Designing a minibinder for a YCII-related domain-containing protein

How can a small protein cover a surface that is partly oily and partly polar? On this YCII-related domain-containing protein, the site is mostly helical and mixes aromatic rings and small nonpolar residues with hydroxyl and charged groups. Burying nonpolar surface is generally favorable, but a polar group that loses its water needs a new partner.

Target sequence: MPQAGKSHLVIMFTVGPDDVAEGDRIFASHGEFMKGHPREGDVALLGYSVSKGPELSNPMDANSEPTGNTTFVVDEYYESPAGITRHWQDTTENWPEMSSSAPAWFAKATIVTLHNGTVVQAL

Starting binder: SLEELRELAREGMREMARNPDDPVLMKRVGDVLIFLSKKNGTVIAEIIARSGEILETLTYDLRNQ

Folding the sequences together gives this model.
């Protein structure tokens, strides 16, 4: 849940049509892995979601033609920056995909990251 | 070139060696991803083509400081 002052990790992955099914599988696995993150204290995970939708040919125009690519958006809210540090530590230790198929899939994607975000506005 | 990518990977491994709480580092270079991770006292750097093919893997043992 977004609250002003909390920490935010956002990663956007855009892939071609042949790579969408693997993305679906990877983020289903990632969702199961994320259930292990603490929900209390200074490292707490406050909110987590993965959203998926078509990439548009003009990002400034919601009515523009789709490119054929798909964007996955990973949103993770934490109590503090310590939560983000803990997330990456847990990822390397406890998410098997990180040492197997995930890096190959990442290589196929265009990636944009807000790594050390602070929530500045929330409703 | 592949040698330039190796040098960038080595630079990333040195950066991770200096930062003990930094378990993952990703570097995009054109169509190549250099993916670095720490595992059991070792930094592993994978040079990965856009196709997902691992072109090369480099390792550095953090215990050899």
């Amino acid at each position: 849940m977004p609250q002003a002052g909390k920490s935010h990790l956002v990663i956007m992955f855009t892939v071609g049509p042949d790579d969408v099914a693997e993305g679906d599988r990877i983020f289903a696995s990632h969702g199961e892995f994320m259930k292990g993150h603490p929900r209390e204290g200074d490292v707490a995970l406050l909110g987590y979601s993965v959203s998926k939708g078509p990439e548009l040919s003009n990002p400034m125009d919601a009515n523009s033609e789709p490119t054929g690519n798909t964007t996955f958006v990973v949103d993770e809210y934490y109590e503090s920056p310590a939560g983000i540090t803990r997330h990456w530590q847990d990822t390397t230790e406890n998410w098997p995909e990180m040492s197997s198929s995930a890096p190959a899939w990442f290589a196929k994607a265009t990636i944009v990251t807000l790594h050390n975000g602070t929530v500045v506005q929330a409703l | 070139s592949l040698e330039e990518l190796r040098e960038l990977a080595r630079e990333g491994m040195r950066e991770m060696a200096r930062n003990p709480d930094d378990p993952v580092l990703m570097k995009r270079v054109g169509d190549v991803l250099i993916f670095l991770s720490k595992k059991n006292g070792t930094v592993i750097a994978e040079i990965i083509a856009r196709s997902g093919e691992i072109l090369e893997t480099l390792t550095y043992d953090l215990r050899n400081q």

Every structure here is a computed model, and every outcome is predicted from such models rather than measured. Each round makes changes to the baseline, the best design so far, and is compared with it. All changes are in the 65-residue binder, and residues numbered 85 or higher belong to the target.

What do K39Q and I48V do to the starting design? They are expected to hurt. Binder K39 has no steady target contact, while I48 rests on target P103 and A107. Valine is a carbon smaller and may cover them less well, but the variant has no reliable pose in which to check.

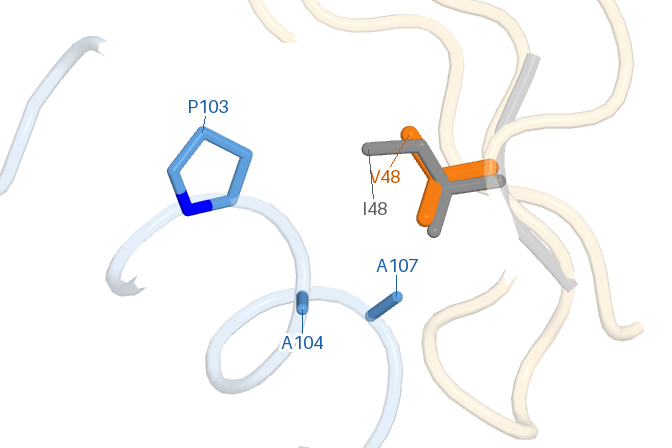
I48V is shown near target P103, A104 and A107, with the old side chain gray, the new one orange and target residues blue. The close-ups each come from a single predicted structure, whose polar contacts are dashed; only those that persist from model to model count as bonds in the text.

How do R28W and G52I fare? This pair is also expected to hurt. Binder R28 hydrogen-bonds to the target backbone at F106, A107 and A109, and G52 grazes A104 and K108. The variant's placement is uncertain. Tryptophan cannot reproduce arginine's fan of hydrogen-bond donors, though added bulk in the glycine's loop could matter too.

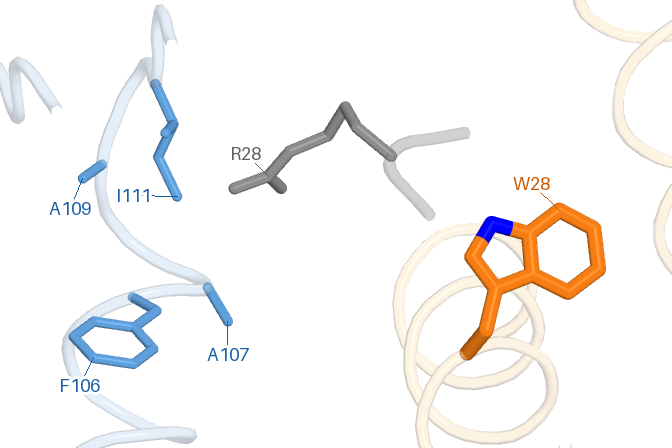
R28W is overlaid on the baseline pose near target F106, A107 and A109.

What about P23G, L33V and R50A? The expected effect is to hurt, and no clear pose emerges. In the baseline, P23 lies against target W88 and Q89, L33 meets F106 and A107, and R50 brushes A107 and K108. All three changes remove side-chain atoms, so lost packing is a plausible cause.

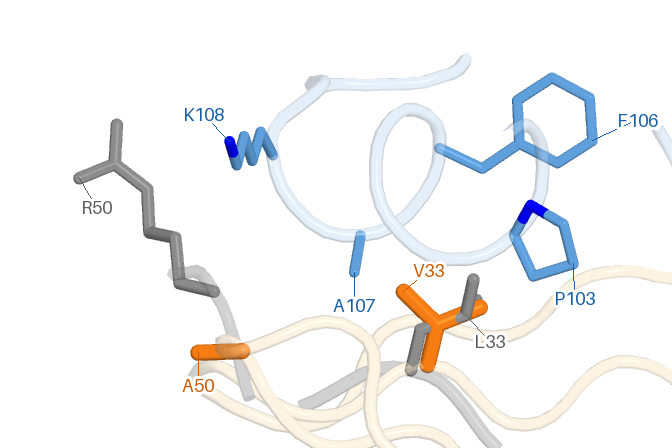
L33V and R50A are shown with target F106, A107 and K108.

Do R6I, M13Q and E46K make a difference? They are expected to help, and all three enter the baseline. Positions 6 and 13, on the binder's helix, have no steady target contact before or after. Position 46, on the third strand, trades a light touch on target P103 for one on S99 and S100. These contacts do not explain the gain.

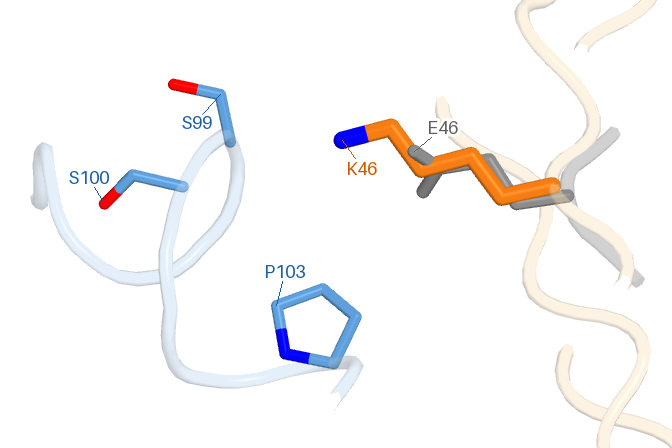
E46K is shown with target S99, S100 and P103.

What follows from P23S and G52V? They are expected to hurt badly. Binder P23's packing on target W88 and Q89 and G52's faint contacts give way to an unresolved pose. Proline restrains a loop and glycine permits unusual turns, so either change could disturb the backbone.

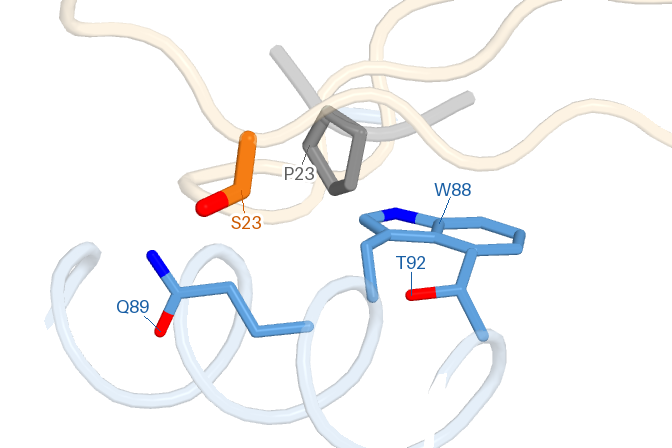
P23S is overlaid on the baseline pose near target W88, Q89 and T92.

Where do P23K, F35L and G52A lead? This set is expected to hurt a great deal, with no dependable pose. Besides altering the same two loop positions, it removes the ring of binder F35, which sits against target M98, P103 and F106. Leucine may fill that nonpolar patch poorly, but its effect cannot be separated from the others.

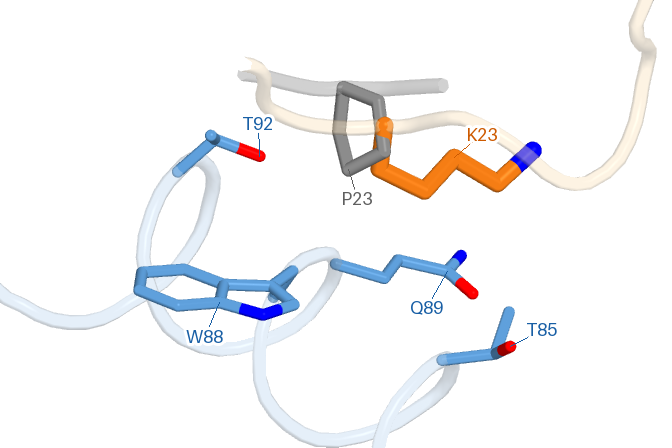
P23K is shown with target T85, W88, Q89 and T92.

And P23L with R50E? The pair is expected to hurt severely, leaving the binder's position unclear. Leucine replaces the proline on target W88 and Q89, while glutamate reverses the charge of binder R50, which in this baseline leans on target K108. Offering an acid to a nearby lysine does not ensure a predicted gain.

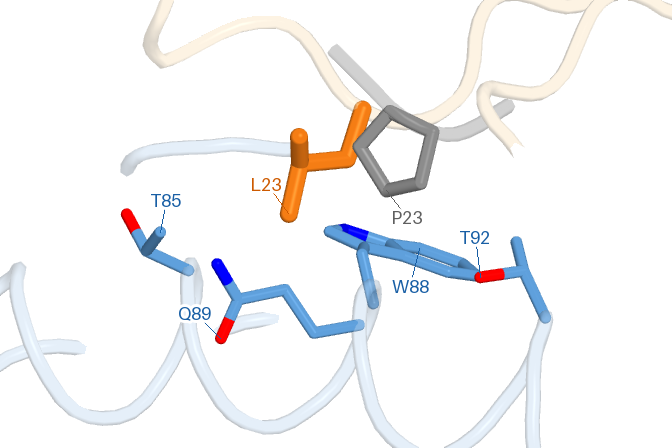
P23L is shown beside target T85, W88, Q89 and T92.

What happens with I48M and A49N? They are expected to hurt. Baseline I48 covers target P103, A104 and A107, whereas methionine misses A104. Position 49 only skims A107 either way, and binder R28 loses its packing on A107. Branched isoleucine may fit this surface better than flexible methionine, or asparagine may unsettle the strand.

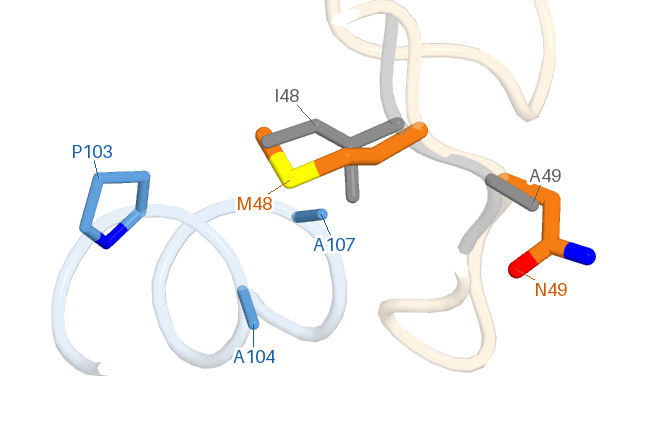
I48M and A49N are shown with target P103, A104 and A107.

How does the design respond to Q13M and P23F? They are expected to help greatly, and both are carried forward. Position 13 returns to methionine, still without steady target contact. F23 keeps the proline's partners, target W88 and Q89, and adds T85. Elsewhere, binder D21 now meets T85, K39 meets T92, and N40 gains a backbone hydrogen bond to E93. A broad nonpolar ring plausibly suits the surface around the tryptophan and seats the binder more fully, although this round does not isolate P23F.

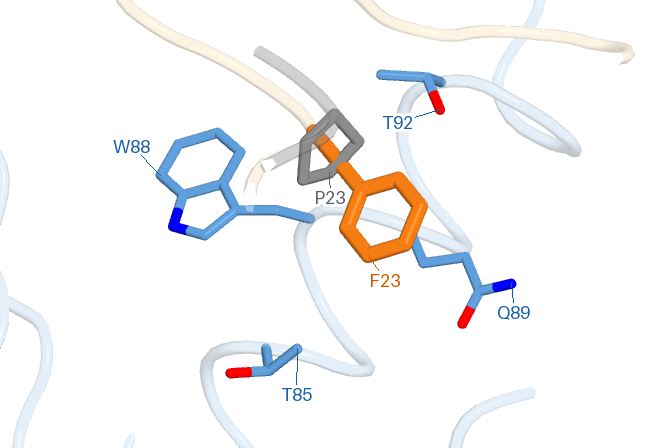
P23F is shown with target T85, W88, Q89 and T92.

What comes of D21E, R28K and N40F? Together they are expected to hurt heavily, and the model finds no convincing pose. Each alters a contact: binder D21 with target T85, N40 with E93, and R28 with the backbone around A107. Lysine keeps the positive charge but lacks arginine's broad hydrogen-bonding group, which is one possible cause.

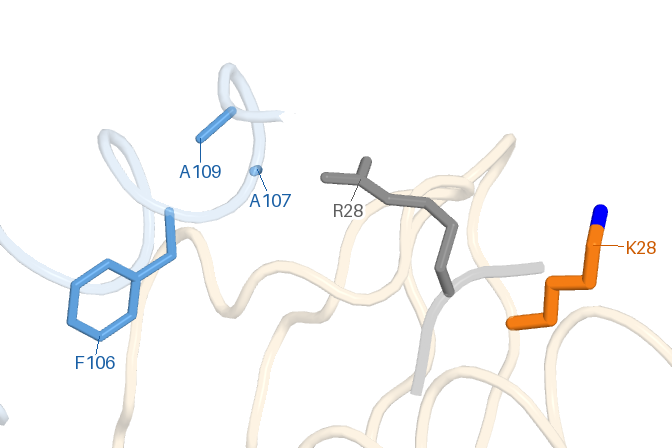
R28K is overlaid on the baseline pose near target F106, A107 and A109.

How do F23Y and K38R compare with the baseline? They are expected to hurt sharply. Position 23 gives up target T85, W88 and Q89 for a faint touch on T92, and position 38's backbone hydrogen bond to T92 fades to a graze. Binder D21 also loses T85, F35 loses F106, and N40 loses its bond to E93. Two chemically modest changes thus appear to shift much of the interface.

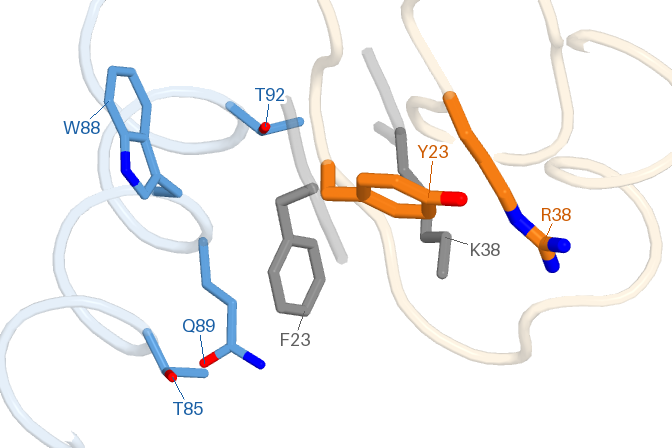
F23Y and K38R are shown with target T85, W88, Q89 and T92.

What does Y60L do alone? It is expected to help, and it joins the baseline. Neither side chain at this position on the binder's fourth strand steadily touches the target. Binder I48 picks up packing on target A104, while N40 loses its bond to E93. The benefit may be indirect, through the binder's own fold, but the contacts leave the reason open.

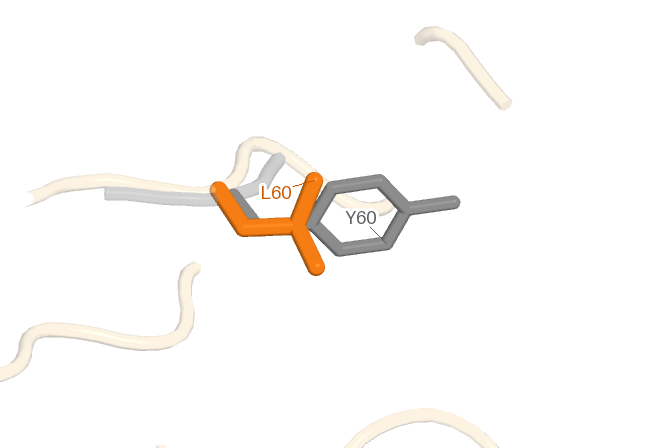
Y60L is shown with no target residue close enough to draw.

What is the effect of F23Y, K27I and N40S? They are expected to hurt greatly, and the pose becomes uncertain. Of these baseline residues, only F23 has steady target partners, W88 and Q89. Tyrosine has now appeared in two large setbacks, suggesting that its hydroxyl is poorly accommodated, though neither round tests it alone.

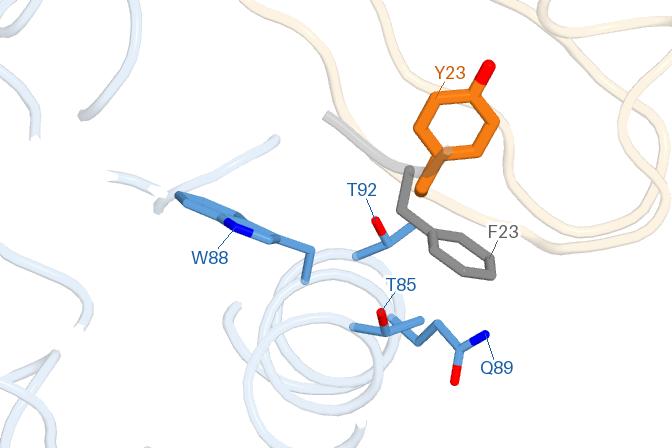
F23Y is shown beside target T85, W88, Q89 and T92.

How about F35N, R50I and G52Y? These are expected to hurt badly, with no trustworthy placement. Asparagine puts a polar amide where binder F35 covers target M98, P103 and F106. Isoleucine cannot supply the hydrogen bond that R50 now makes to target T110, and tyrosine may crowd the loop at 52.

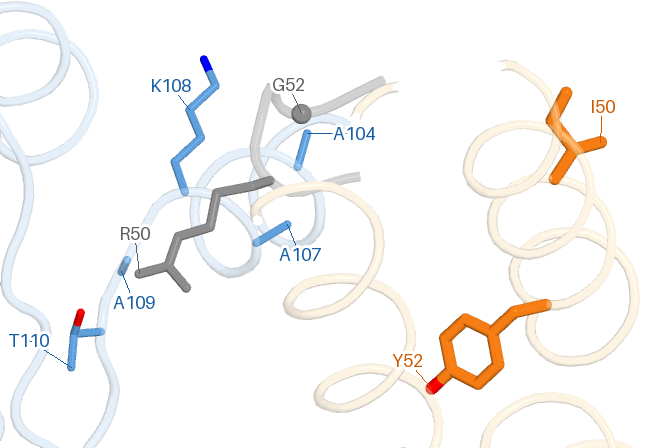
R50I and G52Y are overlaid on the baseline pose near target A104, K108 and T110.

What if F35L, I48S and R50F are combined? The combination is expected to hurt severely, and again the pose is unresolved. It shrinks binder F35 and I48, which share target P103, and removes the arginine that bonds to T110. Lost packing and lost polar contact may both contribute.

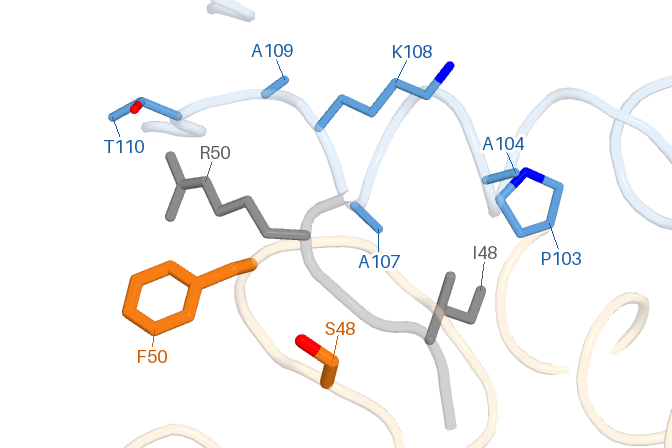
R50F and I48S are overlaid on the baseline pose near target P103, A107 and T110.

What does R50V do by itself? This single change is expected to hurt a great deal. Valine has neither the reach nor the side-chain donors to replace binder R50's hydrogen bond to target T110, and no reliable pose remains. Here the loss can be assigned to position 50.

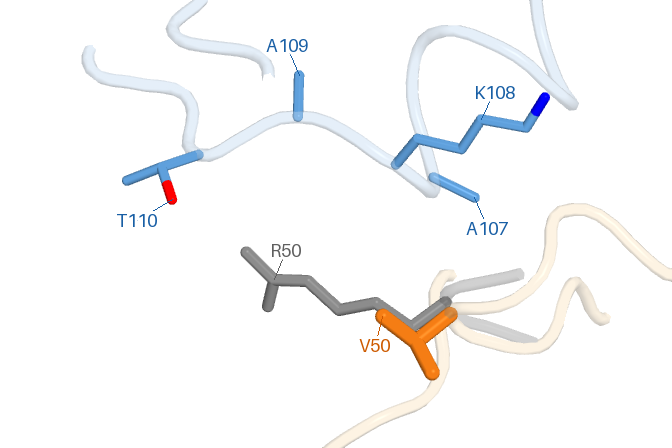
R50V is overlaid on the baseline pose near target K108 and T110.

How do F35E, S37K and T42Y turn out? They are expected to hurt heavily, leaving no settled pose. In the baseline, S37 just brushes target T92 and T42 has no steady contact. Glutamate in place of F35 would put a charge against nonpolar M98, P103 and F106, a likely cost, though the other changes may share the blame.

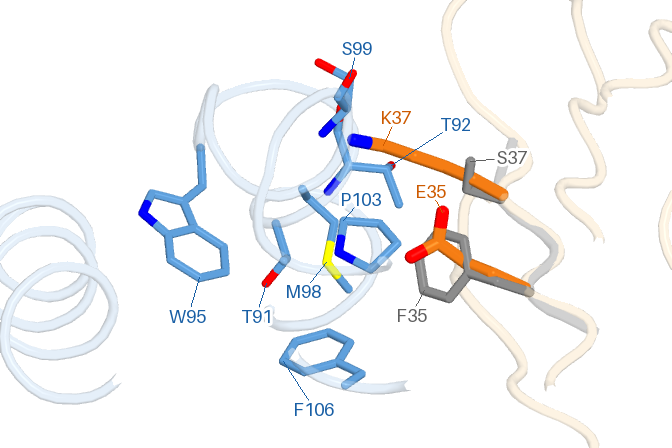
F35E and S37K are overlaid on the baseline pose near target T92, M98, P103 and F106.

What results from R28Y, K39E and G52R? The set is expected to hurt sharply, and the binder cannot be placed with confidence. Tyrosine is unlikely to replace binder R28's bonds to the target backbone. The other changes reverse a charge beside target T92 and E93 and add a positive one near K108, so like charges may repel at both spots.

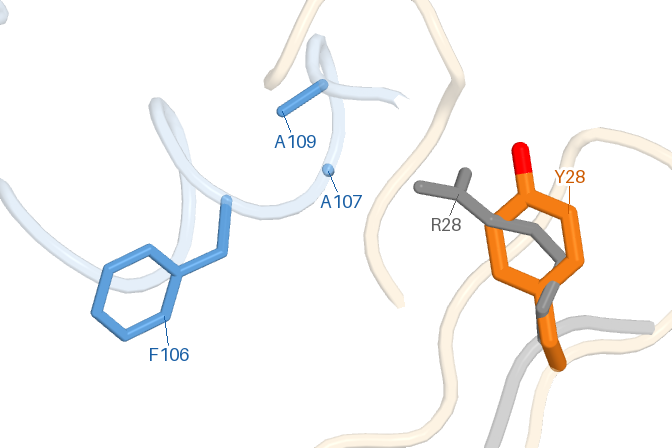
R28Y is overlaid on the baseline pose near target F106, A107 and A109.

And R50Y on its own? It is expected to hurt greatly. The baseline's bond to target T110 gives way to an uncertain pose. Tyrosine is large and can hydrogen-bond, so this result and that of R50V suggest that arginine's flexible reach or charge matters.

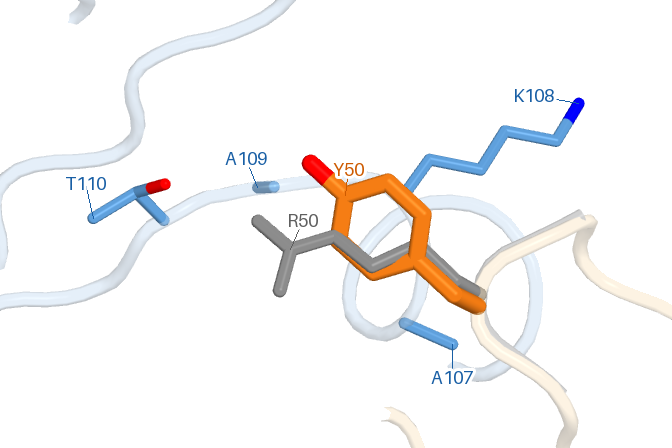
R50Y is overlaid on the baseline pose beside target K108 and T110.

The best design overall carries R6I, P23F, E46K and Y60L. It is predicted to be far better than the start, and its interface is modelled with confidence.

Final binder: SLEELIELAREGMREMARNPDDFVLMKRVGDVLIFLSKKNGTVIAKIIARSGEILETLTLDLRNQ

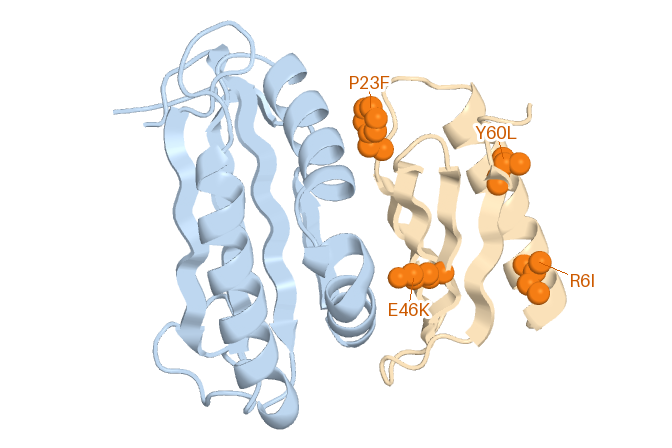
The final complex shows the target in pale blue and the binder in pale orange, with side chains that differ from the start as orange spheres.

The predictions favor a nonpolar binder face with hydrogen bonds at its edges. Phenylalanine at 23 covers target W88 and Q89, phenylalanine at 35 covers M98, P103 and F106, and isoleucine at 48 covers P103, A104 and A107. Binder V24, M26 and L33 complete that face, while D21, K38 and K39 meet target T85, T92 and E93. Arginine is favored at 28, for the target backbone, and at 50, for T110. Away from the interface, leucine is preferred to tyrosine at 60.

The predictions argue against replacing either arginine, putting smaller or polar residues at 35 or 48, using tyrosine at 23, or enlarging G52. Only positions 50 and 60 are tested by single changes, so the other preferences are inferences from contacts and combined changes.